# Editing a nanobody against a Verrucomicrobiales lipoprotein

The starting design is a nanobody whose CDR3 lies alongside a strand of the target, a Verrucomicrobiales lipoprotein (possibly just one domain of it).

Target sequence: MLRLLASLTVCLTLAGCLGSECVNEVSEVLESPDGTKKIVVFSRNCGATTGFNTQASIIETKQKLPDAGGNAFVVDKGTAKVSWKKDGGVAVVFDRGVRVFKKEPAVSGVAIEYREE

Starting nanobody: QVQLVESGGGSVQAGGSLRLSCAASGTISNIHSMGWFRQAPGKEREGVAALFRKTGDTYYADSVKGRFTVSLDNAKNTVYLQMNSLKPEDTALYYCAASSALTISLKRYTGYSYWGQGTQVTVSA

Modelled complex:
């Protein structure tokens, strides 16, 4: 009983520490025309085994990019072109052949339209 | 028409500091972002640091985070790059750039319409 509890505690603390060592590397920031939101395009590096990836989050203009994965899309094996549309939505054009891990149709009421080129 | 004039480049030993300045003049009311790019011999021009003029929000390349600080003096229409803890890898021609778009790019320089002539920074071991 006591030895099992001690082992679980040690594993939880070690796993927690190791799992928090990711860094977001911003490549592009696009403010919305009305100035209320921004799209942040970035890659997320979690150590030497992290491959190339492209992610994006839609957040409020004054908000700092959270230390988290993209809330809008997450892809690898290519990049994305991102733009604000006149209607207040977002257009995303992926490179042909990207592998999609996340592709949200909307974030915080912002509709997102995706296509591949 | 927008003109950008850089100054403050020079030679310094590793661990040293330099402060670059970029004075903007002309029809600057349409400029939404300003920043610094650099190009070492044989390499592509890369983004270093940039800011949005309206909000003052700043963005940095990972290679310079914690060492470089970009700032803006609105009264003088001058953007600065404070470079601390300089490394030989920071040796490059540093360019001031400006854009009329609501976009900052640290990877692609082609979205910037206005460029300075560049100022050389040389960091010796």
């Amino acid at each position: 009983m006591l030895r099992l509890l001690a082992s679980l505690t040690v594993c939880l603390t070690l796993a927690g520490c190791l799992g928090s060592e990711c860094v977001n590397e911003v490549s592009e920031v696009l403010e919305s025309p009305d100035g209320t939101k921004k799209i942040v395009v970035f890659s997320r590096n979690c150590g030497a085994t992290t491959g190339f990836n492209t992610q994006a989050s839609i957040i409020e203009t004054k908000q700092k990019l959270p230390d988290a994965g993209g809330n809008a899309f997450v892809v690898d094996k290519g990049t994305a072109k991102v733009s604000w549309k006149k209607d207040g939505g977002v257009a995303v054009v992926f490179d042909r052949g990207v592998r999609v891990f996340k592709k949200e149709p909307a974030v915080s009421g912002v509709a997102i339209e995706y296509r591949e080129e | 028409q927008v003109q950008l004039v850089e100054s403050g480049g020079g030679s310094v030993q590793a661990g040293g500091s330099l402060r670059l300045s970029c004075a903007a003049s002309g029809t600057i009311s349409n400029i939404h972002s300003m920043g610094w790019f650099r190009q070492a011999p044989g390499k592509e021009r890369e983004g270093v640091a940039a800011l949005f003029r309206k909000t003052g929000d700043t963005y940095y390349a990972d290679s310079v985070k914690g060492r470089f600080t970009v700032s803006l003096d609105n009264a003088k229409n001058t953007v600065y790059l404070q470079m601390n803890s300089l490394k030989p890898e920071d040796t490059a021609l540093y360019y001031c750039a400006a854009s009329s778009a609501l976009t900052i790019s640290l990877k692609r320089y082609t979205g910037y319409s206005y460029w300075g002539q560049g100022t050389q920074v040389t960091v010796s071991a």

Numbering is sequential along each chain, with no antibody scheme. Binder residues 102, 104 and 106 form backbone hydrogen bonds with target Glu31, Val29 and Ser27, while CDR2 rests against target Val29 and Glu31. All structures and outcomes here are computed, not measured.

Each variant is compared with the template, the best design so far. Edited residues always belong to the binder.

## 1. Leu102Lys

Leu102 in CDR3 leans on target Glu31 and pairs with its backbone. With lysine, the modelled interaction gets stronger, and this becomes the template.

Lys102 keeps those contacts and hydrogen-bonds to the backbone of target Pro33, while binder Asp57 gains a salt bridge with target Lys38. A long side chain with a positive tip probably suits this acidic stretch.

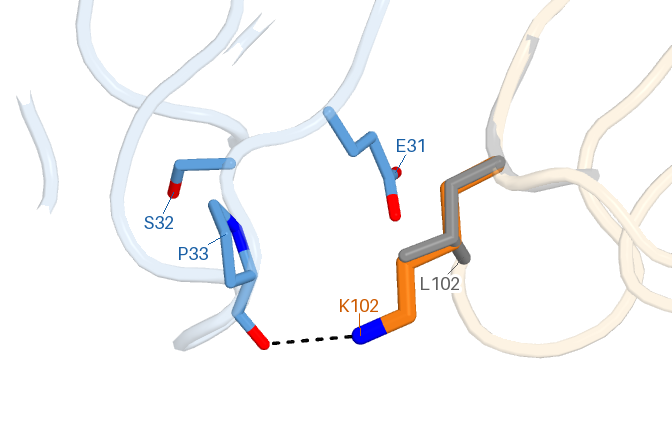
Leu102Lys beside target Glu31, Ser32 and Pro33, with the old side chain gray, the new one orange and target residues blue. Throughout, dashed lines are the polar contacts of just the one model drawn; some don't hold up in repeat predictions, and the text doesn't count them.

## 2. Tyr59Asn + Lys107Tyr

Tyr59 in CDR2 covers target Val29 and hydrogen-bonds to target Lys38; Lys107 in CDR3 touches target Ser27. The pair is predicted to be severely damaging.

No reliable binding mode emerges. Asparagine plausibly lacks tyrosine's reach and surface, but either edit could be responsible.

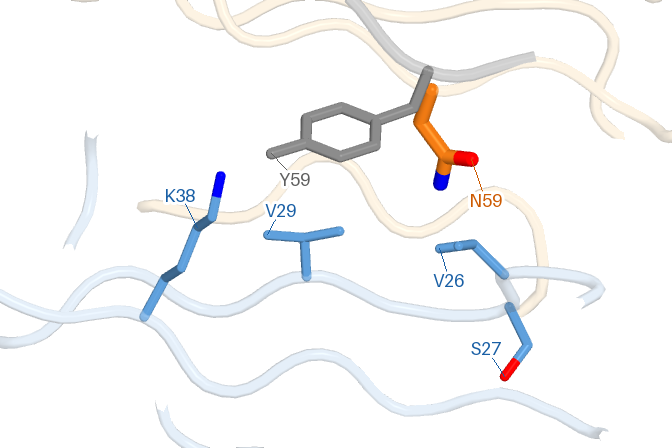
Tyr59Asn laid onto the earlier design's pose, near target Val26, Ser27, Val29 and Lys38.

## 3. Thr103Asp + Leu106Ala

Thr103 rests on target Leu30, and Leu106 pairs with the backbone of target Ser27. This variant is far inferior by the score.

Its placement is uncertain. Aspartate may be repelled by the acidic strand, or alanine may remove bulk that supports CDR3.

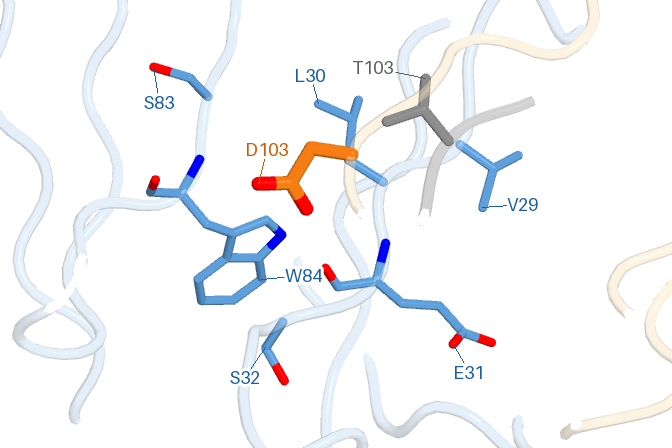
Thr103Asp laid onto the earlier design's pose, near target Val29 to Ser32, Ser83 and Trp84.

## 4. Tyr59Leu

Tyr59, which contacts target Val29 and Lys38, now changes alone. The modelled interaction gets much weaker.

Again there is no trustworthy pose. Leucine is hydrophobic but has neither ring nor hydroxyl, which suggests that the site needs tyrosine's shape, its hydrogen bond or both.

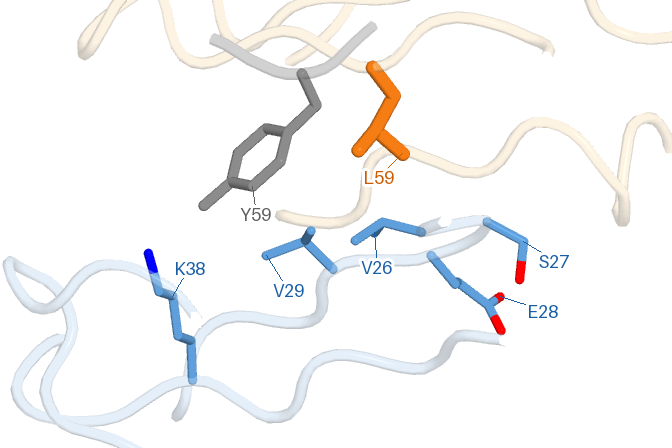
Tyr59Leu near target Val26 to Val29 and Lys38.

## 5. Thr103Arg

In the template, Thr103 lies against target Leu30. Arginine is predicted to be advantageous and is carried forward.

Arg103 spans target Glu28 and Leu30, forms a salt bridge with Glu28 and hydrogen-bonds to the backbone of target Val82. The gain likely comes from combining a long stem for packing with a charged tip that reaches another strand.

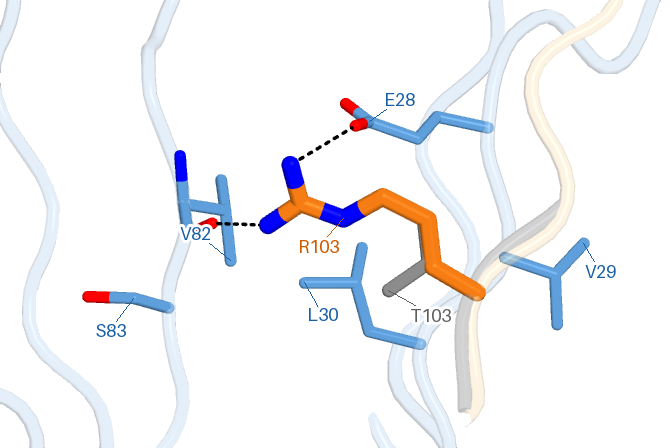
Thr103Arg with target Glu28, Val29, Leu30, Val82 and Ser83.

## 6. Arg103Thr + Ile104Val

Arg103 engages target Glu28, Leu30 and Val82, and Ile104 pairs with the backbone of target Val29. By the score, the result is far inferior.

Thr103 still touches Glu28 and Leu30 but loses the salt bridge and the Val82 bond, a likely cost. Val104 keeps its backbone bond, so its share is unclear.

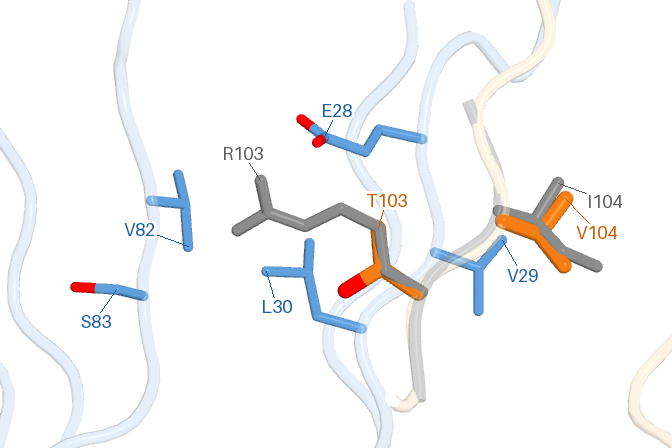
Arg103Thr + Ile104Val with target Glu28 to Leu30, Val82 and Ser83.

## 7. Tyr59Ser + Arg103Leu

These edits replace the tyrosine at target Val29 and Lys38 and the arginine at target Glu28, Leu30 and Val82. The modelled interaction weakens sharply.

The complex cannot be placed with confidence. Serine is probably too short to stand in for tyrosine, and leucine cannot make arginine's polar contacts.

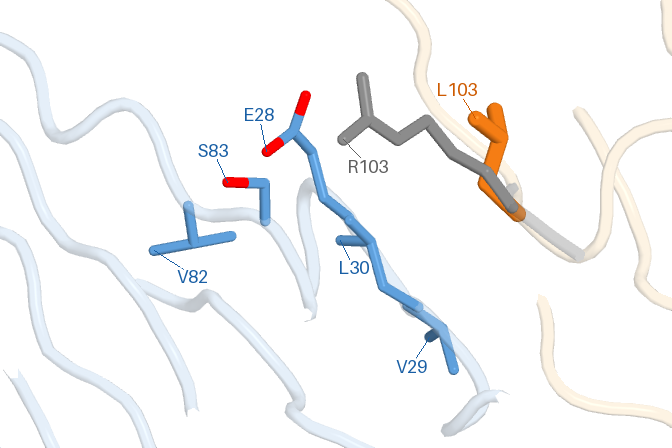
Arg103Leu near target Glu28 to Leu30, Val82 and Ser83.

## 8. Asp57Glu + Arg103Thr

Asp57 in CDR2 forms a salt bridge with target Lys38, and Arg103 forms one with target Glu28. The combination is predicted to be damaging.

Glu57 keeps its bridge but sits near the like charge of target Glu31. Thr103 retains only Leu30, although binder Ser105 now touches Glu28. The drop is smaller than in variant 6, hinting that Val104 adds to the loss there.

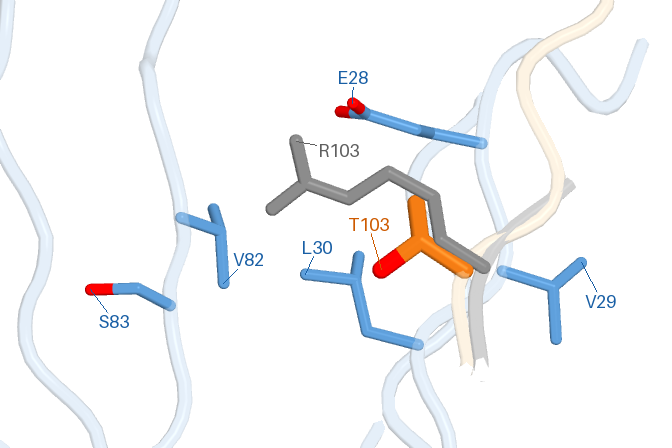
Arg103Thr near target Glu28 to Leu30, Val82 and Ser83.

## 9. Ile104Gln

Ile104's only steady contact is its backbone bond to target Val29. With glutamine, the modelled interaction becomes far weaker.

No dependable pose remains. Glutamine could make the same backbone bond, so isoleucine's branched, hydrophobic side chain may be what holds this part of CDR3 in shape.

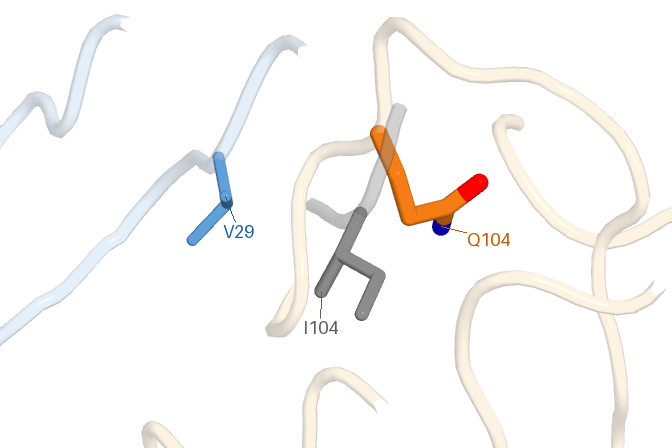
Ile104Gln beside target Val29.

## 10. Thr55Ser + Tyr109Gln

Thr55 in CDR2 only grazes target Glu31 and Thr61, while Tyr109 in CDR3 has no lasting target contact. The variant is superior by the score and becomes the template.

Ser55 hydrogen-bonds to Glu31, and binder Lys107 now touches target Glu25. Gln109 makes no steady contact but could influence the loop's shape, so neither edit can claim the gain alone.

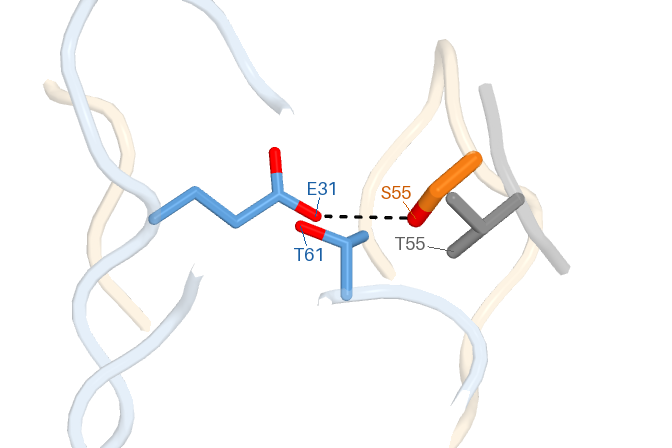
Thr55Ser with target Glu31 and Thr61.

## 11. Asp57Gln + Thr110Ser

In this template, Asp57 bridges to target Lys38 but lies close to target Glu31; Thr110 has no stable contact. The modelled interaction gets stronger, and both edits are kept.

Gln57 settles against target Thr61 and Lys62, and binder Leu106 picks up target Val26. Relief from repulsion by Glu31 may outweigh the lost salt bridge, though Ser110 could help indirectly.

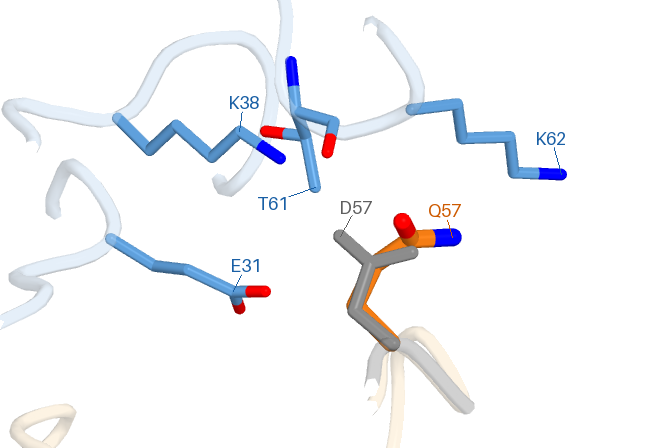
Asp57Gln among target Glu31, Lys38, Thr61 and Lys62.

## 12. Met34Tyr

Met34 in CDR1 makes no consistent contact with the target. Tyrosine is predicted to be tolerated, scoring about the same, and the template stays.

Tyr34 is also away from the interface, which probably explains the tie. New contacts from binder Ile104 to target Val29 and binder Ser105 to target Ser27 bring no evident benefit.

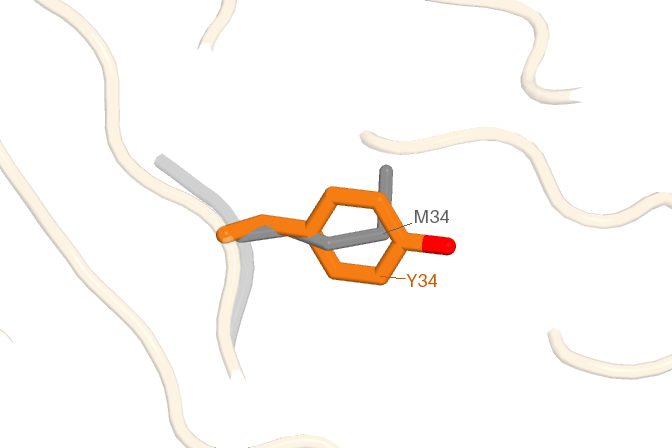
Met34Tyr, with no target residue close enough to be drawn.

## 13. Ser55Thr + Ile104Val

Ser55 hydrogen-bonds to target Glu31, and Ile104 to the backbone of target Val29. This pair is inferior by the score.

Both bonds survive. Thr55 adds packing against Glu31 and Thr61, and Val104 against Val29, while binder Asp62 loses touch with target Glu25. These contacts do not readily explain the decline.

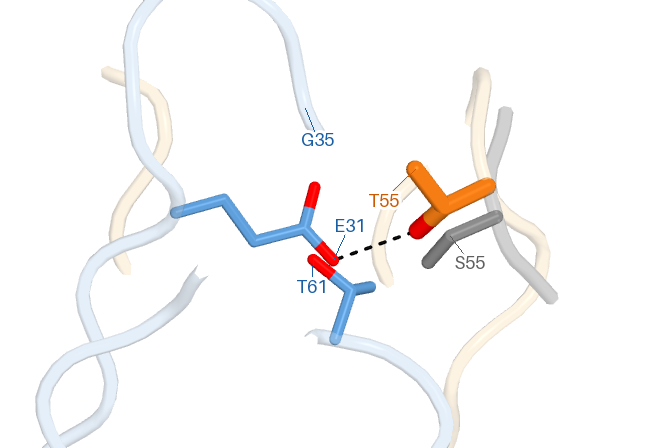
Ser55Thr near target Glu31, Gly35 and Thr61.

## 14. Gln57Asp + Ile104Phe

Gln57 rests against target Thr61 and Lys62, while Ile104 pairs with target Val29. Here the modelled interaction gets weaker.

Asp57 puts negative charge back near target Glu31, and Phe104 keeps the backbone bond. Binder Phe52 loses Val29, Ser55 loses its Glu31 bond, and Tyr59 switches from target Lys38 to Glu31. This CDR2 rearrangement, which either edit might cause, seems to outweigh new contacts between binder Ser105 and target Glu28.

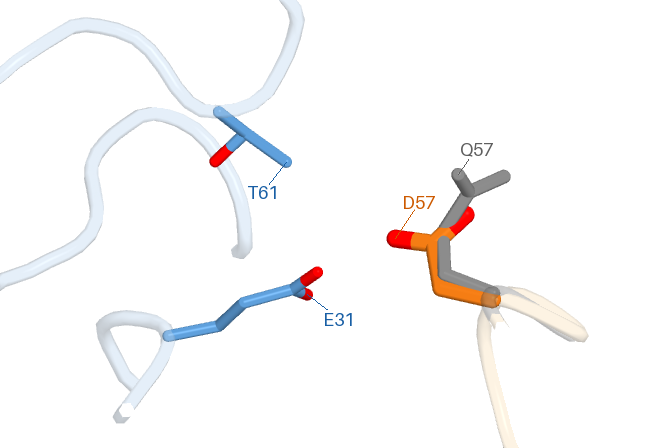
Gln57Asp near target Glu31 and Thr61, with the old binder laid onto the new pose.

## 15. Phe52Gly + Arg108Glu

Phe52 in CDR2 covers target Val29 and Glu31, and Arg108 in CDR3 forms a salt bridge with target Glu28. The edits are predicted to be highly damaging.

Gly52 scarcely reaches Glu31, and Glu108 has no steady partner. Binder Ile104 takes over from Lys102 in packing against Glu31. Both the missing ring and the reversed charge are plausible causes.

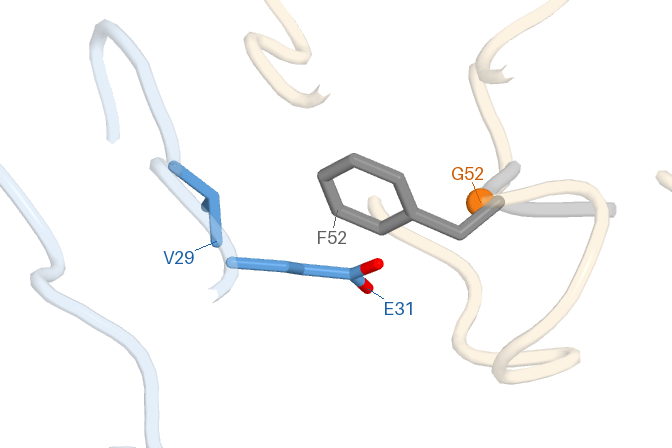
Phe52Gly beside target Val29 and Glu31.

## 16. Gln57Arg + Ile104Val

The template has Gln57 against target Thr61 and Lys62, and Ile104 bonded to target Val29. The variant proves far inferior by the score.

Arg57 touches Lys62 and bonds to the Thr61 backbone, but brings positive charge near target Lys38. Val104 keeps its bond and touches Val29, while binder Leu106 loses target Val26. Repulsion may be compounding a cost from valine.

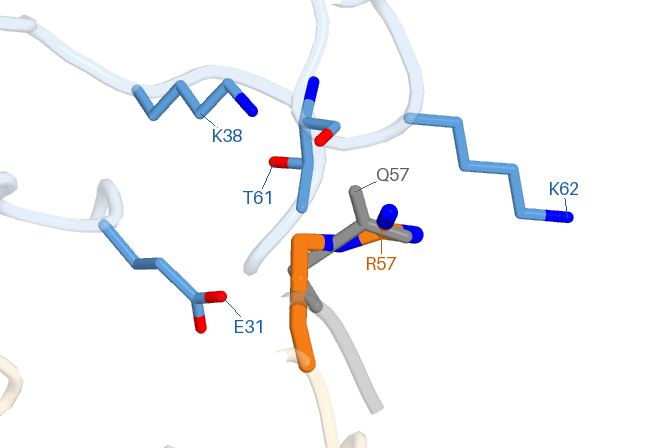
Gln57Arg among target Glu31, Lys38, Thr61 and Lys62.

## 17. Phe52Val + Ile104Leu

Phe52 lies across target Val29 and Glu31, and Ile104 pairs with Val29. The modelled interaction gets much weaker.

Val52 makes no steady contact, while Leu104 keeps the backbone bond. Binder Ser55 loses Glu31, Leu106 loses Val26, and Gln57 trades target Lys62 for hydrogen bonds to Lys38 and Thr61. Valine is probably too small to replace the ring, though Leu104 may contribute.

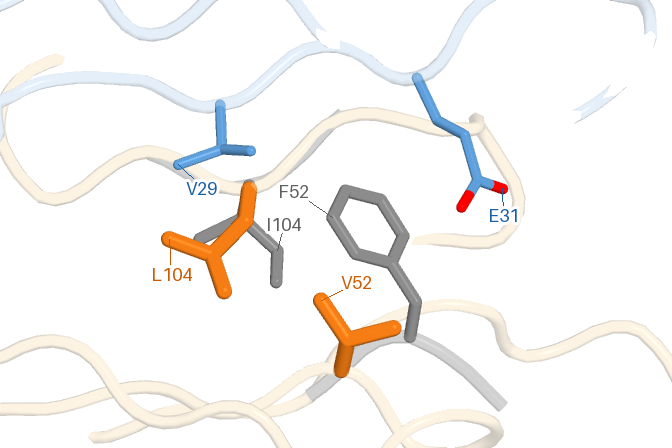
Phe52Val + Ile104Leu with target Val29 and Glu31.

## What this target wants from a binder

The best design is variant 11, carrying Thr55Ser + Asp57Gln + Leu102Lys + Thr103Arg + Tyr109Gln + Thr110Ser. It is far superior to the start by the score, and its interface is predicted with confidence.

Final nanobody: QVQLVESGGGSVQAGGSLRLSCAASGTISNIHSMGWFRQAPGKEREGVAALFRKSGQTYYADSVKGRFTVSLDNAKNTVYLQMNSLKPEDTALYYCAASSAKRISLKRQSGYSYWGQGTQVTVSA

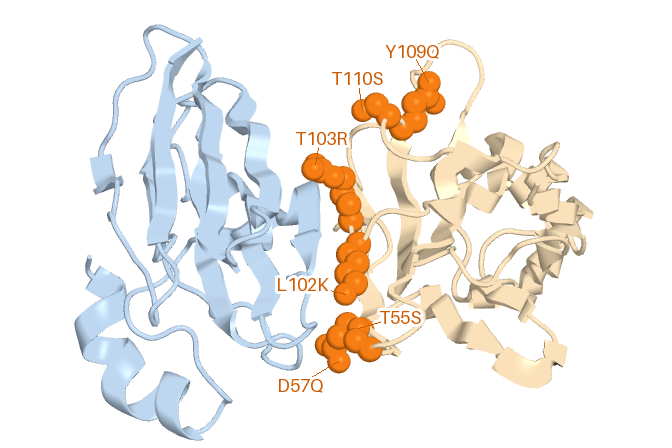
The final complex, with the target pale blue, the binder pale orange and side chains that differ from the start as orange spheres.

The predictions favor a CDR3 that pairs with the target strand through backbone bonds at positions 102, 104 and 106, and meets its glutamates with long, positive side chains. Lys102 and Arg103 each improve the design as single edits, reaching the backbones of target Pro33 and Val82. Arg103 and Arg108 form salt bridges with target Glu28, and Lys107 with Glu25.

In CDR2, they favor aromatic Phe52 and Tyr59 over target Val29, with the tyrosine hydroxyl reaching Lys38. Small, polar Ser55 suits target Glu31, and neutral Gln57 suits the mixed charges of Glu31 and Lys38, although both arrive in paired edits.

The predictions argue against smaller residues at 52 or 59, either charge at 57, and acidic residues at 103 or 108, with much of that evidence also coming from pairs. Ile104 is best left alone: every variant that replaces it scores lower, even when its backbone bond survives.